Client: My target is an HTH MarR-type domain-containing protein from Liquorilactobacillus, possibly just one domain of it, and my binder is a nanobody.

Target sequence: MVDLKKAYYSLYDKIMAEQLKQESALKIPFENITPNDEFYLDILYRHKGITLSEFASLAKVTKPGATHIITRFEKLGAVYRTQSSTDKRVYHLELNSALITYYQKSYQIFDDIFRKMELCLKPDEVSFLIDLFKKMEGVL

Starting nanobody: QVQLQESGGGLVQAGGSLRLSCAASGSLSSNPPMGWYRQAPGKQREFVAISQPGKDYYAGSVKGRFTISRDNAKNTVYLQMNSLEPEDTAVYYCNVVNDYKQYWGQGTQVTVSA

Computed backbone of the complex, before any changes:
Amino acid sequence: MVDLKKAYYSLYDKIMAEQLKQESALKIPFENITPNDEFYLDILYRHKGITLSEFASLAKVTKPGATHIITRFEKLGAVYRTQSSTDKRVYHLELNSALITYYQKSYQIFDDIFRKMELCLKPDEVSFLIDLFKKMEGVL
Amino acid sequence: QVQLQESGGGLVQAGGSLRLSCAASGSLSSNPPMGWYRQAPGKQREFVAISQPGKDYYAGSVKGRFTISRDNAKNTVYLQMNSLEPEDTAVYYCNVVNDYKQYWGQGTQVTVSA
Repeated sequence: MVDLKKAYYSLYDKIMAEQLKQESALKIPFENITPNDEFYLDILYRHKGITLSEFASLAKVTKPGATHIITRFEKLGAVYRTQSSTDKRVYHLELNSALITYYQKSYQIFDDIFRKMELCLKPDEVSFLIDLFKKMEGVL
Repeated sequence: QVQLQESGGGLVQAGGSLRLSCAASGSLSSNPPMGWYRQAPGKQREFVAISQPGKDYYAGSVKGRFTISRDNAKNTVYLQMNSLEPEDTAVYYCNVVNDYKQYWGQGTQVTVSA
């Protein structure tokens, strides 16, 4: 007998397999990027134009730690600082546009998978699924 | 593969101007970020300027004196360097970041005499 848990894992496994397949075609265009580095660059992607102090807060590191991280990214050519036009003590952090493209593609993979699945459903079926997901989230 | 051809370096007196060029050829993505770095003797390579979609960026030390521009049809980036100072003396390197990889030129020497 197929139950809800079994049906969920069947769909989940297919989604994850498709995601891994598409992600294997993406390469970050800078050498010597560690998983910790990807975490920090992802913050900069999600929070565009932030200052060094804002980065330190979001990354949960000290200000000297943030300076070290950002300086290394600057040497790699991954990140650039620009001086604020209104306060010369303030610098905003900007990503190399090749990284913006990389992260846009990376985030798009999951969206594309869900868009493909939604095409086989009617709009009211999609709405109903969303309602069911929210109901289940409510008991967790 | 991307190949970079730099030109325009040389010797100039303080207060003078130079224009650097870097032509990129090979398999390029549309409108890749292209820019300039420099390295003075005994120092680490430092950012000078980059041209990328939407906005150009400059190091604080060159802002207002240097201007980056590009010719997208020729995949060529230019650095106009005005009001040159002895502290601008360095090897200038062209940089291009394609979708998959970062590329560096061989460098062109700029020497600013007092």

What is the site like?

Consultant: It combines target loops, including Pro29, Phe30 and Asn96, helical residues such as Leu76, Ser97 and Ala98, and strands bearing Tyr80 and Glu94. Every structure and effect on binding here is computed, not measured. Numbering is sequential along each chain, with no antibody scheme. Each candidate is compared with the reference, the best design so far.

Client: What about Gln102Val in the binder's CDR3? The glutamine rests against target Phe30 and hydrogen-bonds to the backbone of Leu76.

Consultant: It scores below the starting design, which remains the reference. No reliable binding arrangement emerges. Valine's side chain is shorter and cannot hydrogen-bond, which may account for the loss.

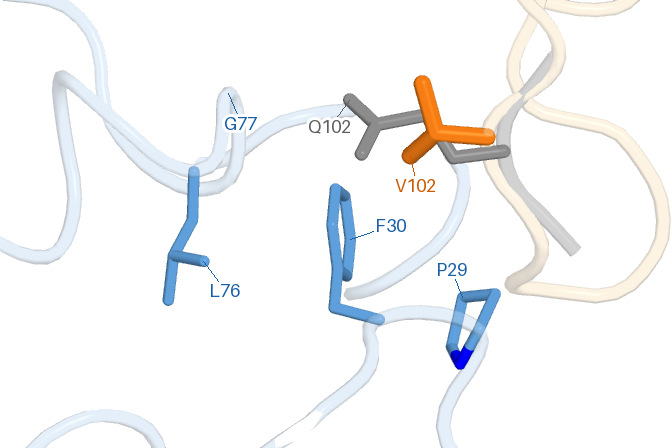
Gln102Val is laid onto the earlier pose near Phe30 and Leu76, with the old side chain gray, the new one orange and target residues blue. Here and below, any dashes link polar atoms that lie close in one sampled model; the discussion ignores those that don't recur across predictions.

Client: Gln52 in CDR2 touches target Asn96 and Ser97 and hydrogen-bonds to the backbones of Leu95 and Ser97. How does Gln52Glu fare?

Consultant: It is predicted to destabilize the complex, so glutamine stays. The binder's placement becomes uncertain. Glutamate adds a charge and removes a hydrogen-bond donor, which may suit this particular pose poorly.

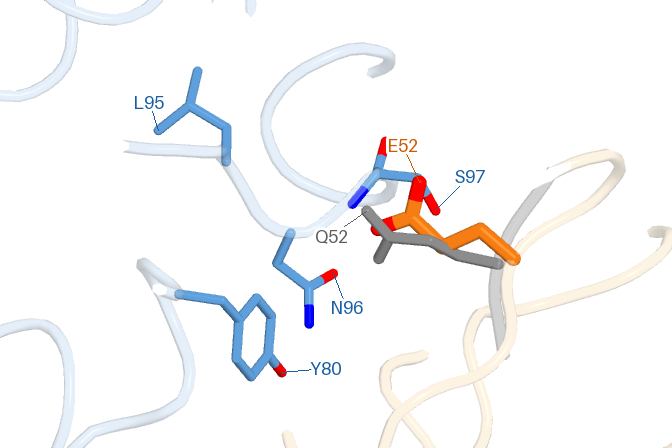
Gln52Glu is overlaid on the earlier pose beside target Leu95, Asn96 and Ser97.

Client: And Val97Tyr in CDR3? The valine sits against target Pro29, Phe30, Asn96 and Ala98.

Consultant: That candidate scores below the reference and is dropped. Its contacts cannot be assigned with confidence, but this largely nonpolar patch may accommodate a hydroxyl-tipped ring poorly.

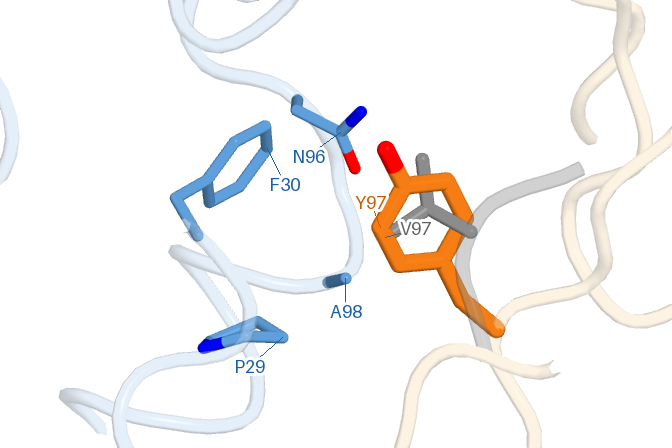
Val97Tyr appears with target Pro29, Phe30, Asn96 and Ala98.

Client: What does Val97Phe do at that same patch?

Consultant: It is predicted to stabilize the complex and becomes the reference. Phenylalanine meets the same target residues, probably filling the space better without burying a polar group.

The pose also shifts. In the binder's framework, Tyr37 now touches target Leu76 and hydrogen-bonds to its backbone, while Phe47 gains a backbone-to-backbone hydrogen bond with target Lys75. Binder Pro33 leaves target Asn96, and binder Gln52 and Gln102 lose their bonds to the target backbone at Leu95 and Leu76, respectively.

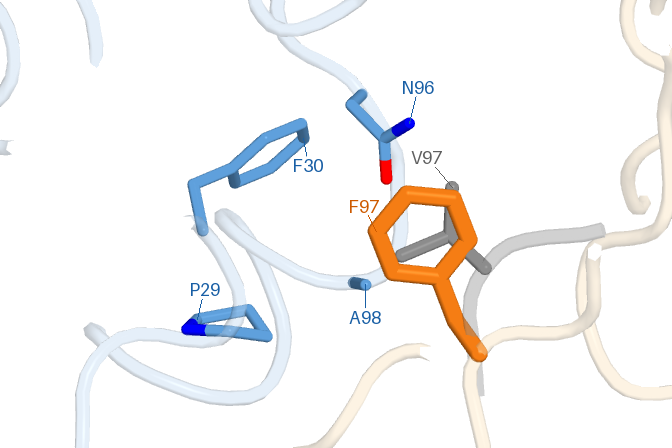
Val97Phe appears with target Pro29, Phe30, Asn96 and Ala98.

Client: With that ring against target Pro29, Phe30, Asn96 and Ala98, what about Phe97Asn?

Consultant: It scores far below the reference, with no dependable pose. A small polar amide presumably cannot replace the ring's broad nonpolar surface.

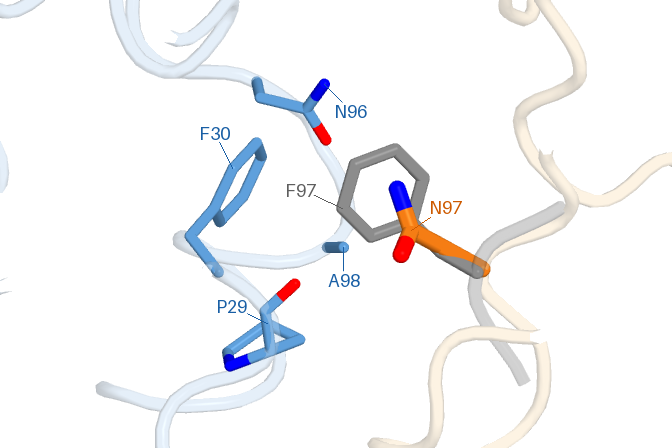
Phe97Asn is shown beside target Pro29, Phe30, Asn96 and Ala98.

Client: And Phe97Leu, starting from those same contacts?

Consultant: Leucine is predicted to destabilize the complex greatly, so Phe97 stays. The binder has no convincing placement. Hydrophobicity alone seems insufficient, and the ring's size and flatness probably matter.

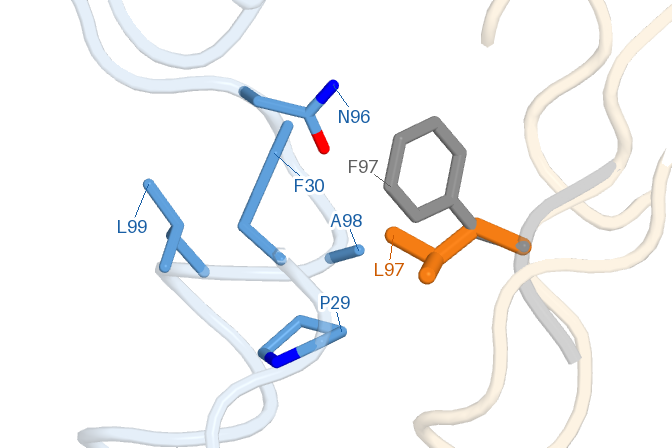
Phe97Leu is superimposed on the earlier pose near target Pro29, Phe30, Asn96 and Ala98.

Client: Tyr57 in CDR2 lies against target Tyr80 and Glu94, hydrogen-bonding to the latter. What happens with Tyr57Leu?

Consultant: The candidate falls far below the reference and is set aside. Its pose is unresolved, though leucine may lack the reach and flat face to cover these strands.

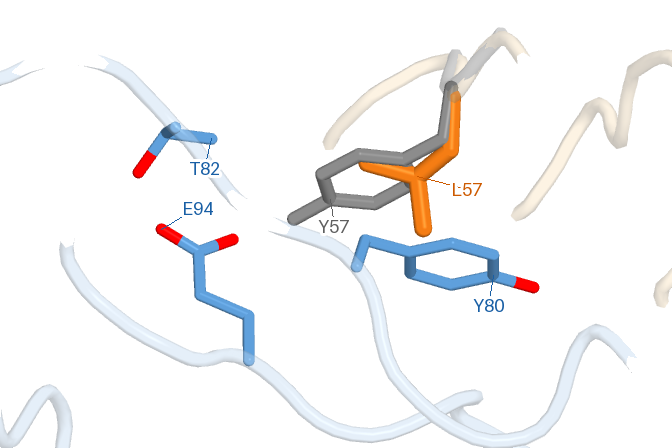
Tyr57Leu is laid onto the earlier pose beside target Tyr80, Thr82 and Glu94.

Client: How about Leu28Ile in CDR1, where leucine makes no consistent target contact?

Consultant: It scores below the reference, so leucine remains. Isoleucine makes no lasting contact either. Elsewhere, binder Lys55 gains a salt bridge with target Glu94, and binder Gln102 leaves target Phe30. These contacts do not clearly explain the result.

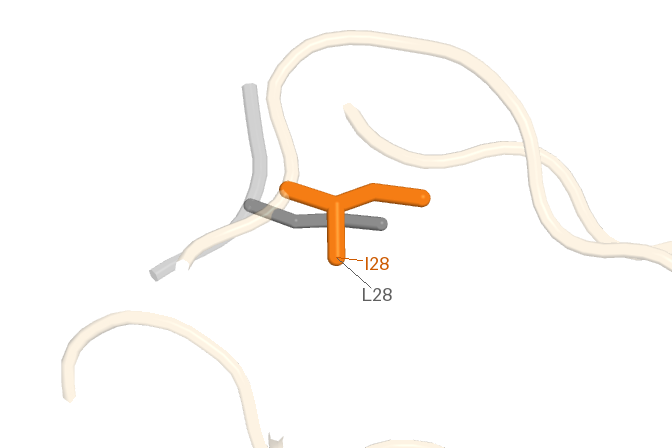
Leu28Ile is shown with no target residue close enough to draw.

Client: Ile50 in CDR2 leans on target Tyr80. What is predicted for Ile50Phe?

Consultant: A strongly destabilized complex, so the reference is unchanged. No trustworthy pose emerges. The larger ring may crowd Tyr80 where isoleucine fits.

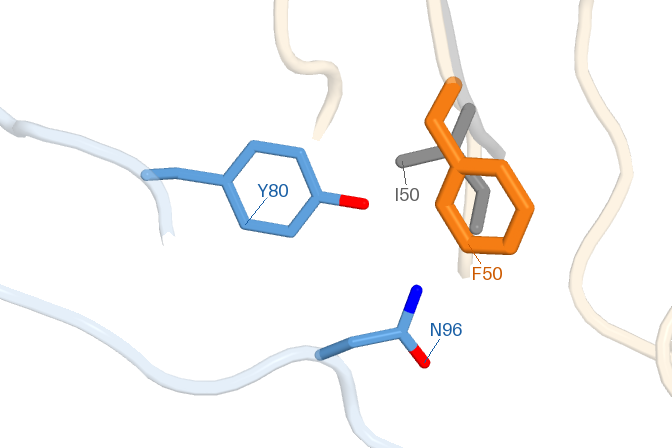
Ile50Phe appears beside target Tyr80 and Asn96.

Client: And Ser29Phe in CDR1? The serine has no persistent contact with the target.

Consultant: It scores far below the reference and is discarded. The binding arrangement is uncertain, and direct contacts offer no explanation. A bulky ring might alter the loop's shape.

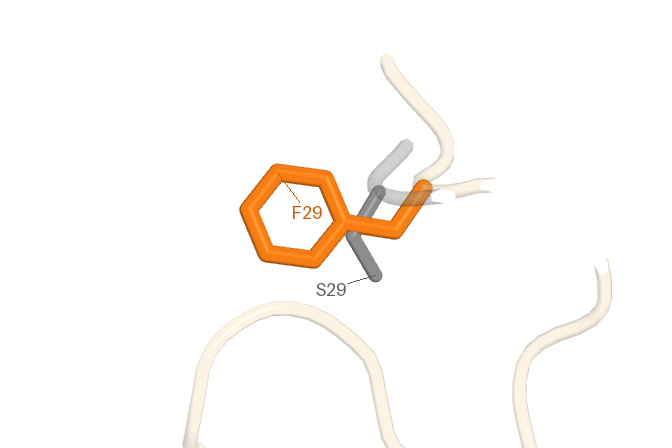
Ser29Phe is shown with no target residue within drawing range.

Client: What about Tyr57Phe? The tyrosine still touches target Tyr80 and Glu94 and hydrogen-bonds to Glu94.

Consultant: This candidate scores above the reference and replaces it, carrying Val97Phe along. Phe57 keeps both packing partners without the hydrogen bond. Given the leucine result, the ring seems to be the useful part, while the hydroxyl's bond may not repay the cost of shedding water.

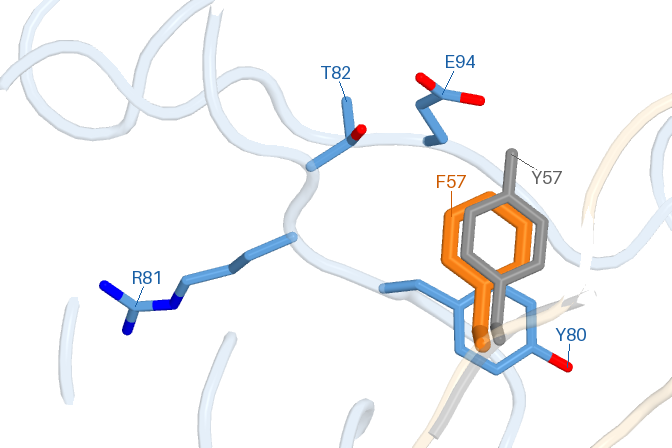
Tyr57Phe appears with target Tyr80, Arg81, Thr82 and Glu94.

Client: How does Gln52Glu fare in this reference? The glutamine touches target Asn96 and Ser97 and, in this model, bonds to the backbones of Leu95 and Ser97.

Consultant: Here it is predicted to stabilize the complex and is carried forward. Glu52 rests against target Tyr80 and hydrogen-bonds to Tyr80, Ser97 and the Ser97 backbone, all donors that suit a carboxylate. Binder Tyr100 gains contact with target Pro29 and Ala98, while binder Gln102 loses target Phe30.

The same substitution scores below the starting design when made alone, so the surroundings created by Tyr57Phe/Val97Phe may position glutamate better. Neither change can be credited separately for that.

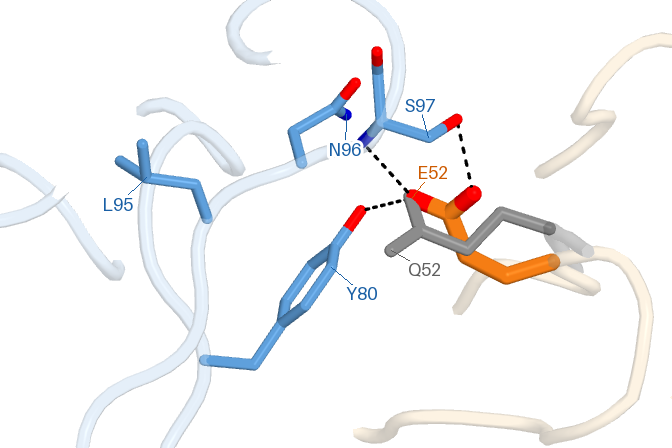
Gln52Glu is shown with target Tyr80, Leu95, Asn96 and Ser97.

Client: And Phe97Leu in this background, where the ring contacts target Phe30, Asn96 and Ala98?

Consultant: Again it scores far below the reference, without a credible pose, and phenylalanine stays. The apparent preference for a plain aromatic ring holds in both backgrounds.

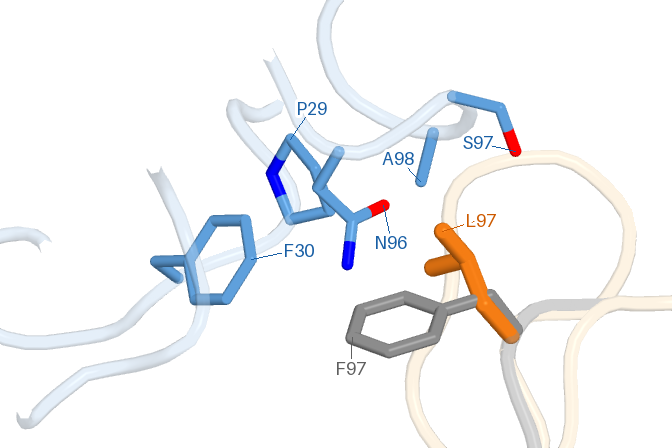
Phe97Leu is overlaid on the earlier pose near target Phe30, Asn96 and Ala98.

Client: Binder Phe57 touches target Tyr80 and Glu94. What does Phe57Tyr do with Glu52 present?

Consultant: Restoring the hydroxyl is predicted to destabilize the complex, so Phe57 is retained. Tyrosine still touches Tyr80 and hydrogen-bonds to Glu94, but no longer packs against that glutamate. Packing seems more valuable here than the bond.

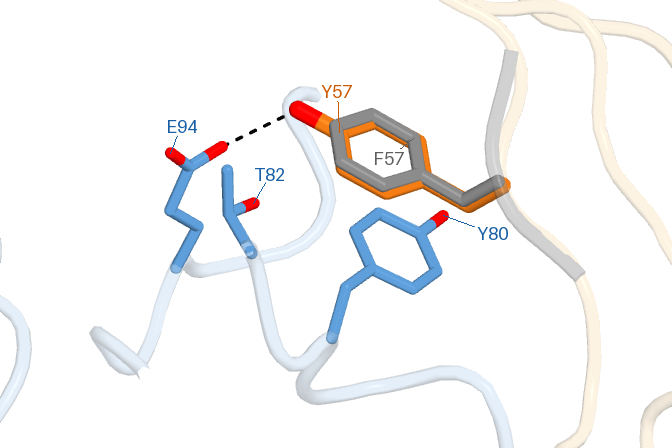
Phe57Tyr appears beside target Tyr80, Thr82 and Glu94.

Client: Tyr100 in CDR3 contacts target Leu26, Pro29, Ala98, Thr101, Tyr102 and Lys105. What about Tyr100Gly?

Consultant: It scores far below the reference and is not kept. Glycine only grazes target Lys27 and Pro29, and binder Glu52 stops packing against target Tyr80. Removing the ring probably empties the space between the target's loop and helix, and may also loosen CDR3.

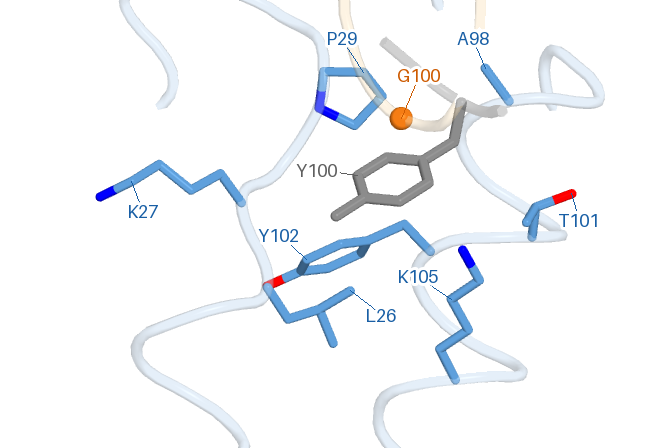
Tyr100Gly is shown with target Leu26, Lys27, Pro29, Ala98, Thr101, Tyr102 and Lys105.

Client: Which design comes out best overall?

Consultant: The one carrying Gln52Glu/Tyr57Phe/Val97Phe. It scores far above the start, although its predicted interface is only moderately confident.

Final nanobody: QVQLQESGGGLVQAGGSLRLSCAASGSLSSNPPMGWYRQAPGKQREFVAISEPGKDFYAGSVKGRFTISRDNAKNTVYLQMNSLEPEDTAVYYCNVFNDYKQYWGQGTQVTVSA

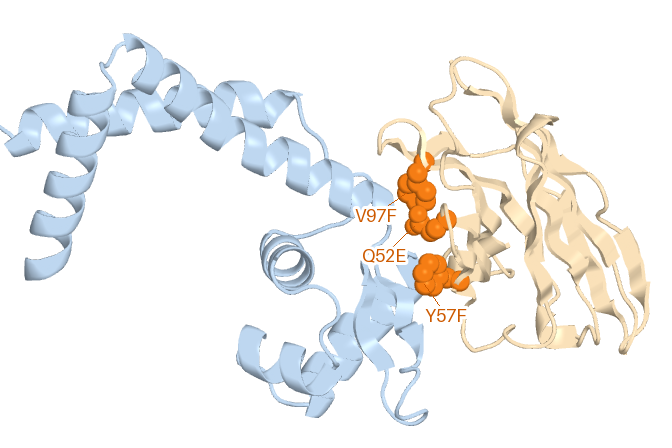
The whole final complex shows the target in pale blue and the binder in pale orange, with side chains that differ from the start as orange spheres.

Client: So what does this target want from a binder?

Consultant: The predictions favor aromatic packing from CDR3: Phe97 against target Phe30, Asn96 and Ala98, and a large side chain, here Tyr100, between the target's loop and helix. In CDR2 they favor surrounding target Tyr80 with the aliphatic Ile50, the plain ring of Phe57 and, once both new phenylalanines are present, Glu52 accepting hydrogen bonds from target Tyr80 and Ser97. Framework Tyr37 and Phe47 add modelled bonds to the target backbone, though no substitution tests them.

On the binder, the predictions disfavor tyrosine, leucine or asparagine at 97, leucine or tyrosine at 57, phenylalanine at 50 and glycine at 100. They also argue against Gln102Val in the starting design, and against Leu28Ile and Ser29Phe, even though those CDR1 positions lack a steady hold on the target.